# Two helices on an HxlR-type domain: how a minibinder's side chains meet their target

The target is an HTH hxlR-type domain-containing protein from Secundilactobacillus; the sequence shown may be one domain of it. Proteins of this family are typically DNA-binding transcription regulators. The binder is a 76-residue minibinder.

Target: MIVTKRDISVGTRVGLELINNKWYALILTNLTDDFSDFMILRKKIRGISTLNLLLAISKLMTLGLITDDDEYAYRLLPAGVAMQNVLNTLHHWGNQQLKGLNQATMR

Starting design: SSEDDEEYLREIIRELKELIPKNKKKIKSEKRSSDGDSEAGRELIRELERLQRRMEDLLERKEERAERERRERRRQ

Predicted structure:
């Protein structure tokens, strides 16, 4: 893979596209390396339709981030764990920025 | 809770029962735009039907457990 200094790498662009989709991010953050049933995911991700959840899961499996047990239960693959760590880091970073904003506003 | 799980399963099943016939009618009415599009649509319908069967199985098991628990409470 060749990374140019003028553009974001292909790898980074793929990661950004995943982050930009809230359903993918929510699925990845709500799974572990243990199988979790479709209904459990639907329950954890408030507001997602059954169709959108199924389609998002299918995409994440195609990308190699999660896998199923052929009975509609899902778990993270190593690439999915890596992306979950990215999302957790982003979450932590964002919360620290919000604390700074609140402090500046109160001054 | 077990009642929350049953509620989510019933909602998922309701969505699927509406979605599957709607997509079957859509495929029939499109007059063969292409074989590739028709195959993808049929594959989605098969996946939705499999998901529906799985969710119904889970709901049945939860309903049986809940009924058993209700009978036990009435005895006590």
């Amino acid at each position: 893979m060749i990374v140019t200094k003028r553009d974001i790498s292909v790898g980074t662009r793929v990661g950004l596209e995943l982050i930009n989709n809230k359903w993918y991010a929510l699925i990845l953050t709500n799974l572990t390396d243990d199988f979790s049933d479709f209904m459990i995911l639907r329950k954890k991700i408030r507001g997602i339709s059954t169709l959108n959840l199924l389609l998002a899961i299918s995409k994440l499996m195609t990308l190699g981030l999660i896998t199923d047990d052929d009975e509609y239960a899902y778990r993270l693959l190593p690439a999915g764990v890596a992306m979950q760590n990215v999302l957790n880091t982003l979450h932590h970073w964002g919360n620290q920025q919000l604390k700074g904003l609140n402090q500046a506003t109160m001054r | 809770s077990s009642e929350d799980d049953e509620e989510y399963l019933r909602e998922i099943i309701r969505e699927l029962k509406e979605l599957i016939p709607k997509n079957k009618k859509k495929i029939k009415s499109e007059k063969r735009s292409s074989d590739g599009d028709s195959e993808a649509g049929r594959e989605l319908i098969r996946e939705l039907e499999r998901l529906q069967r799985r969710m119904e199985d889970l709901l049945e098991r939860k309903e049986e457990r809940a009924e058993r628990e209700r009978r036990e409470r009435r005895r006590q």

Every structure here is a model, and every effect on binding is a computed estimate of the interface, not a laboratory result.

The target offers a mostly helical surface. Phe38, Met39, Arg42 and Lys43 lie on one stretch, and Thr50, Leu51, Leu54, Leu55, Ser58 and Met61 on others. Asp37, Ser49, Glu71 and Tyr72 sit in loops. It is a greasy surface with positive charge at one side and a tyrosine at the other.

The binder meets it with two helices. On helix 1, Asp5 pairs with target Lys43, and Glu11 and Glu15 with target Arg42, while Tyr8, Leu9, Ile12, Leu16 and Leu19 supply bulk. On helix 2, Glu47, Arg50, Leu51 and Arg54 gather around target Tyr72, Arg54 also pairs with target Glu71, and Leu48 and Met55 reach target Leu54 and Phe38.

## Glu11Asp, Ile12Gly, Glu15Gln and Arg50Met

This mutant changes three helix 1 residues and one on helix 2, and its predicted affinity decreases sharply. In the starting design, Glu11 and Glu15 both form salt bridges with target Arg42, Glu15 also hydrogen-bonds to Thr50, Ile12 rests on Phe38, Met39 and Arg42, and Arg50 lies against Tyr72. The mutant's model settles on no reliable bound arrangement, so its new contacts cannot be read. Glycine has no side chain to fill Ile12's place, which may contribute, but four replacements came together. The starting design remains the current lead.

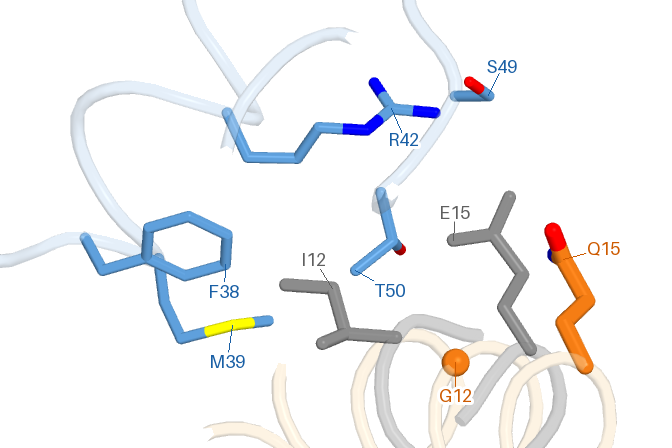
Ile12Gly and Glu15Gln near target Phe38, Met39, Arg42, Ser49 and Thr50, with the old side chains gray, the new ones orange and the target's residues blue. The close-ups each come from a single predicted structure, whose polar contacts are dashed; a bond that most other predictions lack is treated as absent in the text.

## Glu15Asp, Leu16Phe, Leu51Glu and Arg54Lys

Two replacements fall on each helix, and the mutant comes out far behind in the prediction. Before the change, binder Leu16 sits against target Thr50, binder Leu51 nestles between Phe38 and Tyr72, and Arg54 both pairs with Glu71 and covers Tyr72. Afterward the binding mode is too uncertain to interpret. Leu51Glu probably hurts, since it places a charge where the target presents two aromatic rings. The current lead is unchanged.

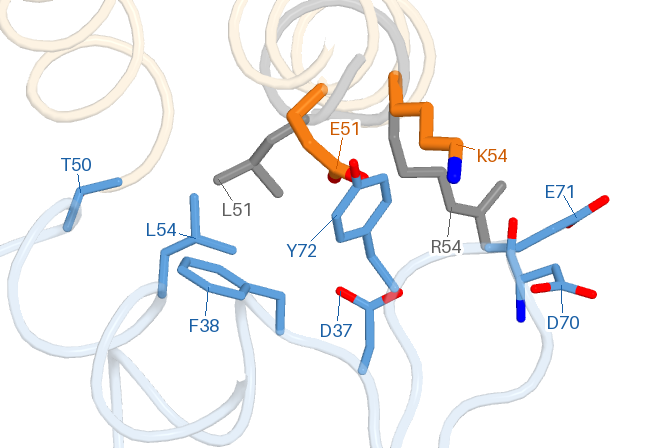
Leu51Glu and Arg54Lys, laid onto the earlier design's pose, near target Asp37, Phe38, Thr50, Leu54, Asp70, Glu71 and Tyr72.

## Tyr8Phe, Leu44Tyr, Leu51Lys and Arg54Leu

With one replacement on helix 1 and three on helix 2, this mutant is predicted to bind much worse. Tyr8 starts out against target Met39 and Lys43, and Leu44 has only glancing contact with target Leu51 and Leu55. Binder Leu51 and Arg54 are the residues around Tyr72. No dependable pose emerges for the mutant. A plausible reason is that lysine puts a charge in binder Leu51's greasy setting, while leucine at 54 cannot pair with target Glu71. The lead stays as it was.

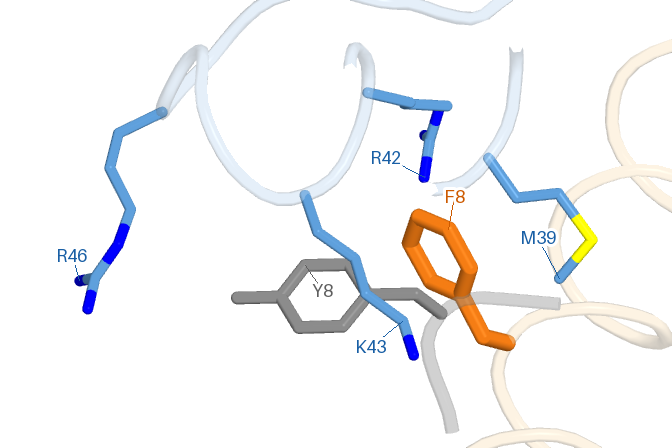
Tyr8Phe near target Met39, Arg42, Lys43 and Arg46.

## Leu44Pro, Glu47Asn and Leu51Met

All three replacements lie on helix 2, and together they are predicted to be strongly deleterious. Glu47 hydrogen-bonds to target Tyr72 through both its side chain and its backbone in the lead, close to where binder Leu51 touches the same tyrosine. The mutant's contacts are again unresolved. Proline fits poorly inside a helix, so Leu44Pro may disturb the whole segment; that leaves the milder Leu51Met and Glu47Asn impossible to judge. The current lead is kept.

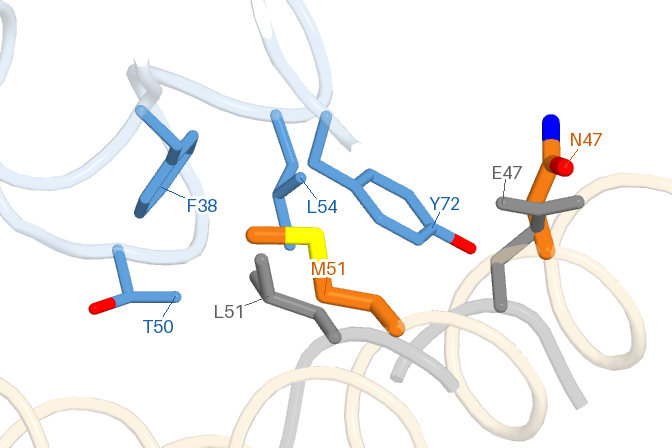
Leu51Met and Glu47Asn near target Phe38, Thr50, Leu54 and Tyr72.

## Glu11Gln, Glu15Trp and Leu19Arg

Here every replacement is on helix 1, and predicted binding is greatly reduced. Two of them remove the negative charges that face target Arg42, and the third exchanges binder Leu19, which rests on target Leu51, for a charged arginine. The model finds no trustworthy arrangement for the result. Losing both acidic partners of Arg42 is a likely part of the cost, though the three effects cannot be separated. Nothing is carried forward.

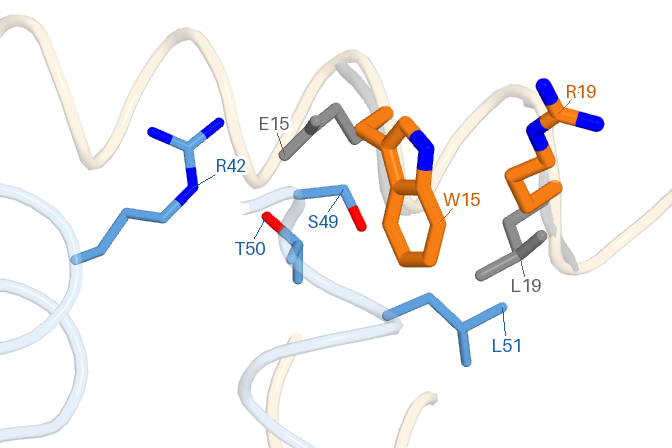
Glu15Trp and Leu19Arg, laid onto the earlier design's pose, near target Arg42, Ser49, Thr50 and Leu51.

## Tyr8Phe, Glu11Lys, Leu44Lys and Arg50Phe

The mutant is predicted to bind far worse, and this time its pose can be read. Phe8 keeps Met39 and Lys43 and adds Arg42. Lys11, however, replaces a salt bridge with a positive charge beside target Arg42, the probable source of some repulsion. Lys44 makes no lasting contact, and Phe50 leaves Tyr72 for a light touch on Ser58.

The binder also shifts. Asp57 and Leu58 gain contacts with Tyr72 and Phe38 respectively, while Asp5 loses Met39, Ile12 loses Phe38 and Glu47 loses its backbone hydrogen bond to Tyr72. The lead does not change.

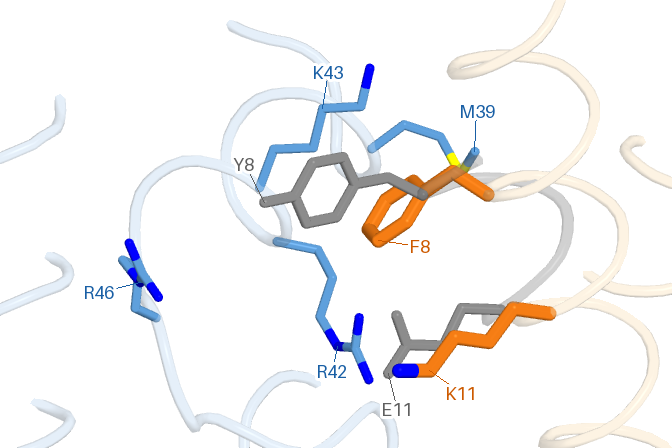
Tyr8Phe and Glu11Lys near target Met39, Arg42, Lys43 and Arg46.

## Glu15Asp, Leu44Met and Arg54Lys

These three replacements look conservative, yet predicted affinity decreases by a large margin. Asp15 retains the salt bridge with target Arg42 and a hydrogen bond to Thr50, but gives up the bond to Thr50's backbone. Lys54 still pairs with Glu71 and covers Tyr72, without Arg54's hydrogen bond to the Glu71 backbone. Met44 grazes only target Leu51. Aspartate's shorter side chain may explain the lost bond, but such small changes in contact do not account for so large a drop. The starting design still leads.

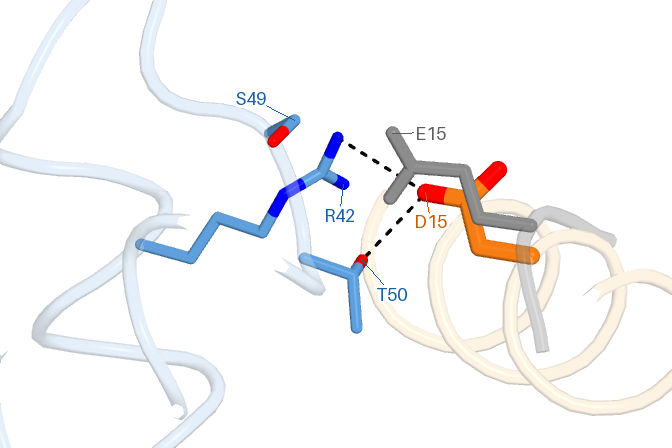
Glu15Asp near target Arg42, Ser49 and Thr50.

## Tyr8Arg, Leu44Gly and Leu51Lys

One replacement on helix 1 and two on helix 2 leave this mutant far behind in the prediction. Tyr8 gives way to arginine next to target Lys43, and binder Leu51 gives way to lysine next to Phe38 and Tyr72. The modelled complex is too uncertain to show where either new side chain goes. Adding positive charge near Arg42 and Lys43 is likely unfavorable, and glycine at 44 may loosen the helix besides. The lead is retained.

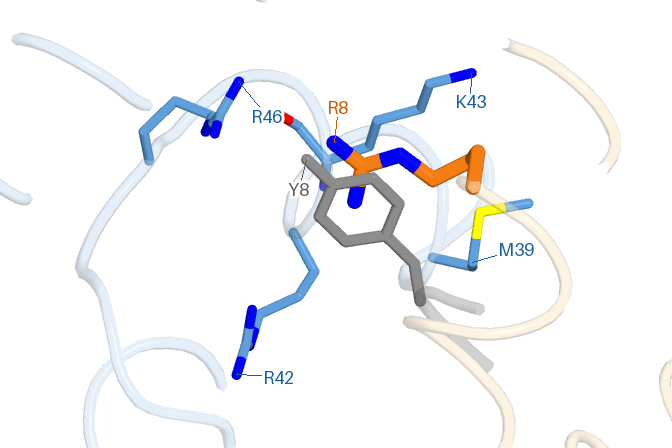
Tyr8Arg, laid onto the earlier design's pose, near target Met39, Arg42, Lys43 and Arg46.

## Ser2Leu, Tyr8Leu, Arg50Thr and Arg61Lys

This mutant comes out ahead in the prediction and becomes the current lead. Leu8 touches target Met39, Arg42 and Lys43, one residue more than Tyr8 did. Thr50 still rests on Tyr72 despite being smaller and uncharged, and positions 2 and 61 have no steady contact before or after. Ile12 loses Phe38 but keeps Met39 and Arg42.

Leucine's greasy side chain plausibly suits Met39, but Phe8 reached the same three residues in a much weaker mutant, so contacts at position 8 alone do not explain the gain. All four replacements are carried forward.

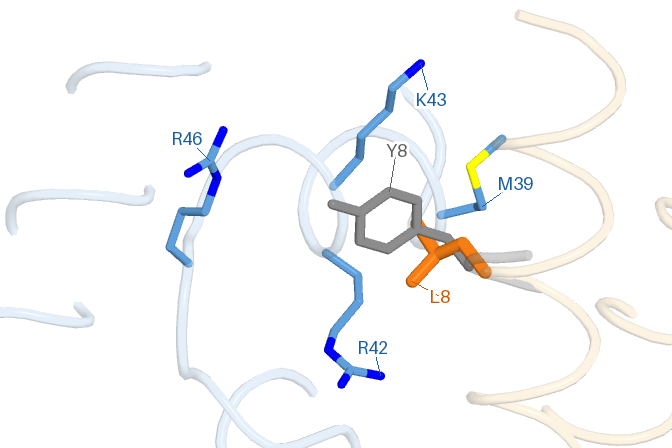
Tyr8Leu near target Met39, Arg42, Lys43 and Arg46.

## Arg54Asp, Met55Ala and Asp57Gly

Three neighboring replacements on helix 2 are predicted to be strongly deleterious to the new lead. There, Arg54 hydrogen-bonds to the backbone of target Glu71 and lies on Tyr72, Met55 covers Phe38, and Asp57 has no steady partner. The mutant has no well-defined pose. Asp54 would bring negative charge toward Glu71, a likely penalty, and Ala55 offers less bulk to Phe38. The lead with Leu8 and Thr50 stands.

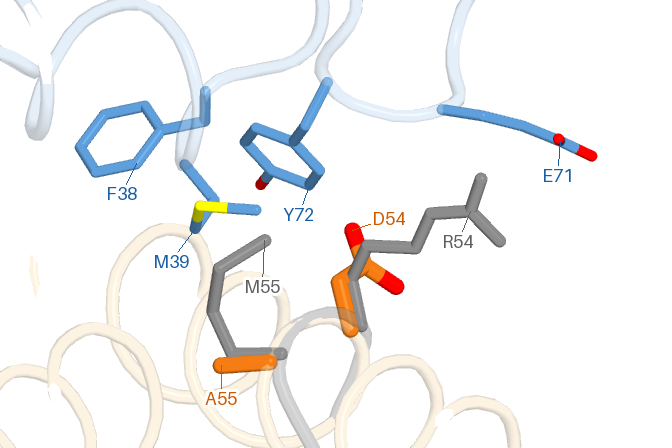
Arg54Asp and Met55Ala, laid onto the earlier design's pose, near target Phe38, Met39, Glu71 and Tyr72.

## Leu19Ile, Asp57Gly and Lys62Met

Predicted binding is improved, and this mutant takes over as the current lead. Ile19 keeps its place against target Leu51, Gly57 just reaches Tyr72, and Met62 drops a faint contact with Met39.

The larger differences come from a shift in pose. Binder Leu51 now meets target Leu51 and Leu55, and Arg54 gains a backbone hydrogen bond to Tyr72. In exchange, Ile12 loses Met39, Glu47 loses its backbone bond to Tyr72, and Thr50 leaves that tyrosine. The added contact between greasy side chains may help, but no single replacement can be credited.

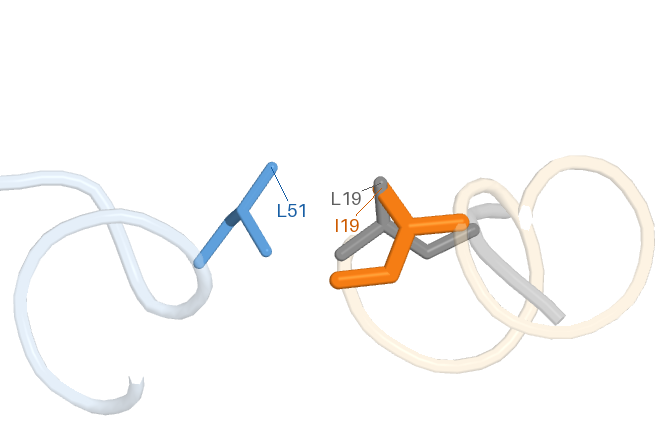
Leu19Ile near target Leu51.

## Ser1Pro, Glu15Lys, Ile19Val and Met55Pro

The replacements run from the binder's first residue to helix 2, and the mutant is predicted to bind much worse. In the lead, Glu15 holds target Arg42 and Thr50, Ile19 sits on target Leu51, and Ser1 and Met55 make only slight contacts with Lys43 and Leu54. The mutant's pose is unresolved. Lys15 would set positive charge against Arg42, a probable fault, and a proline within helix 2 is a second suspect. The lead is untouched.

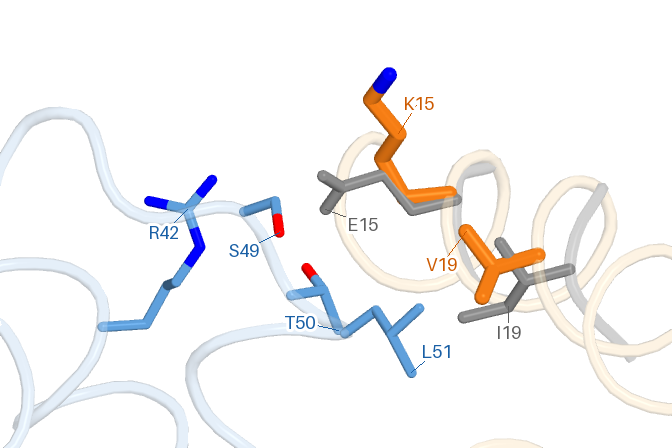
Glu15Lys and Ile19Val near target Arg42, Ser49, Thr50 and Leu51.

## Glu15Asn, Ile19Leu, Leu58Ala and Arg65His

Predicted affinity falls steeply with this set, two replacements on each helix. Leu58 is well used in the lead: it touches target Phe38, Leu54 and Tyr72, and its backbone hydrogen-bonds to Tyr72. Arg65 merely skims Asp37 and Met39. No reliable contacts can be assigned afterward. Asn15 lacks the charge that pairs with Arg42, and Ala58 is much smaller than leucine, so either could plausibly matter. The same lead continues.

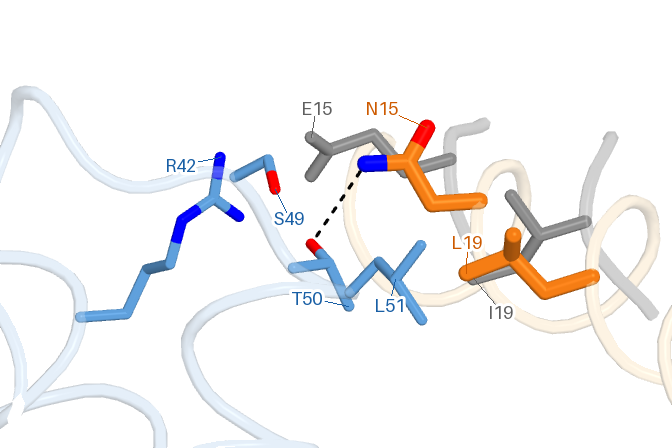
Glu15Asn and Ile19Leu near target Arg42, Ser49, Thr50 and Leu51.

## Leu9Phe, Ile12Phe, Glu15Asp and Arg54Glu

Three helix 1 replacements and one on helix 2 make a mutant that is predicted to be far weaker. Leu9 rests on target Met39 and Ile12 on Arg42 in the lead, while Arg54 hydrogen-bonds to Ser58 and, through its backbone, to Tyr72. The mutant yields no firm pose. Two bulky phenylalanines may crowd helix 1, but the model gives no contacts to test that idea. The lead holds.

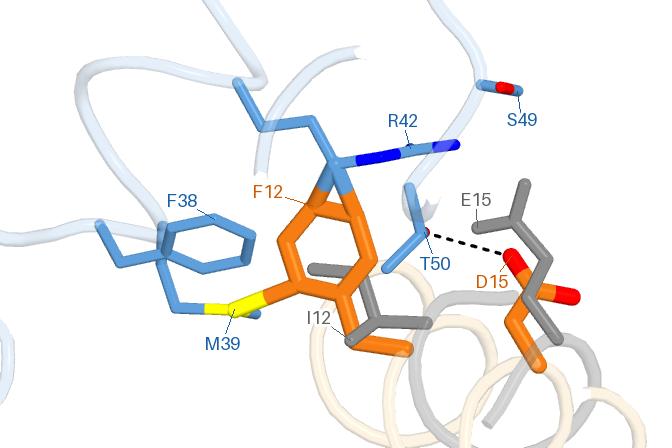
Ile12Phe and Glu15Asp near target Phe38, Met39, Arg42, Ser49 and Thr50.

## Gly36Ala, Asp37Asn, Leu44Arg and Arg54Asp

Predicted binding is essentially unchanged. Binder residues 36 and 37, in the loop between the helices, touch nothing on the target steadily, and neither does position 44 in the lead's shifted pose. Asp54 loses the hydrogen bond to Ser58 but keeps the backbone bond to Tyr72. That surviving bond does not depend on the side chain's identity, which may be why the change is tolerated here. With no gain, the lead is not replaced.

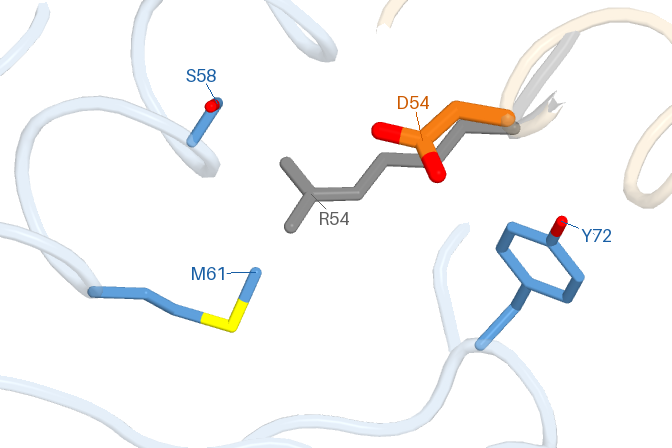
Arg54Asp near target Ser58, Met61 and Tyr72.

## Leu9Ala, Arg10Glu and Arg73Ile

This mutant is predicted to be neutral. Leu9 rests on target Met39, and the smaller Ala9 only brushes it. Positions 10 and 73 have no steady contact in either version. Leu8 also covers Met39 in the lead, so the loss at position 9 may be partly masked. The lead remains in place.

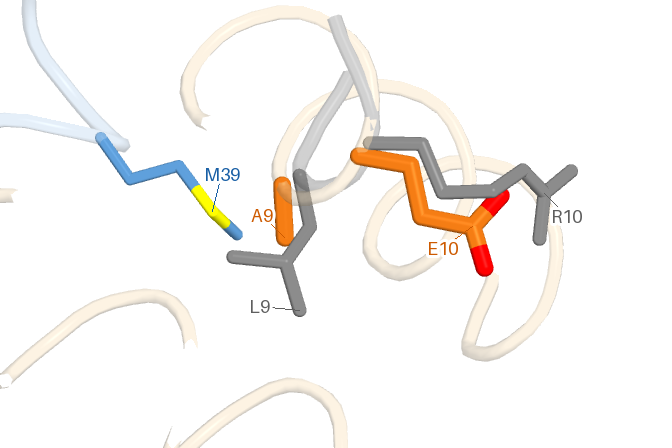
Leu9Ala and Arg10Glu near target Met39.

## Lys26Ala, Glu60Pro and Arg65Glu

The mutant is predicted to bind worse, a plain loss but not a collapse. Lys26 and Glu60 make no steady contact with the target before or after. Arg65 lightly touches Asp37 and Met39, and Glu65 touches neither. Glutamate's charge matches that of Asp37, which may push it away, though a proline in helix 2 could also be responsible. The lead survives.

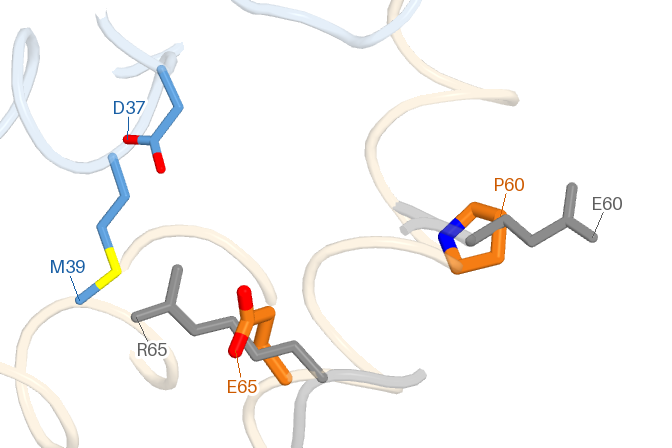
Arg65Glu and Glu60Pro near target Asp37 and Met39.

## The best design

The overall best is the Leu19Ile, Asp57Gly and Lys62Met mutant, which also carries Ser2Leu, Tyr8Leu, Arg50Thr and Arg61Lys. It is predicted to bind far better than the starting design.

Final design: SLEDDEELLREIIRELKEIIPKNKKKIKSEKRSSDGDSEAGRELIRELETLQRRMEGLLEKMEERAERERRERRRQ

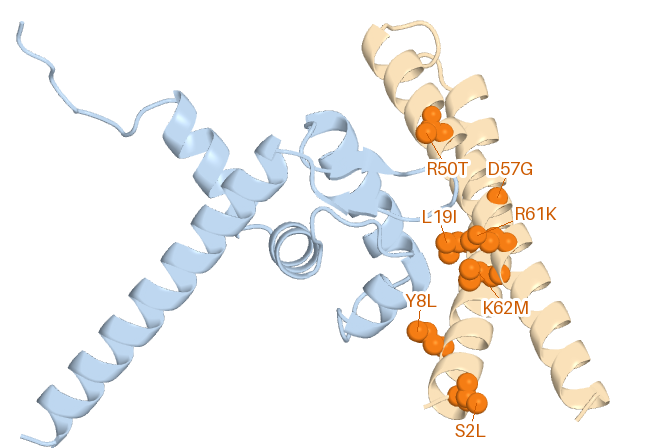
The whole final complex, with the target pale blue, the binder pale orange and the side chains that differ from the start shown as orange spheres.

## What this target wants from a binder

The predictions favor a helix 1 that is acidic toward target Arg42 and Lys43 and greasy elsewhere. Asp5, Glu11 and Glu15 supply the charge. Every mutant altered at 11 or 15 fares much worse, even with aspartate, though always alongside other replacements. Keeping glutamate at both is the cautious choice, and lysine there is best avoided.

Position 8 favors leucine in the best design; arginine appears only in a much weaker mutant. Ile12 and Leu16 are best left alone, since their replacements appear only in failing combinations. Position 19 suits isoleucine against target Leu51, with arginine a poor prospect. Leu9 seems less critical, as alanine is tolerated.

On helix 2, binder Leu51 and Leu58 call for greasy side chains facing target Leu51, Leu55, Phe38, Leu54 and Tyr72. Charged replacements at 51 occur only in strongly weakened mutants. Position 54 depends on context: aspartate is neutral in the final pose, yet part of a large loss in an earlier one. Threonine at 50 and glycine at 57 are compatible with the best prediction, without proof that either drives it.

Finally, the predictions advise against proline within helix 2, while the loop at 36 and 37 appears free to vary. Because most replacements were made in groups, these are leanings to test one at a time.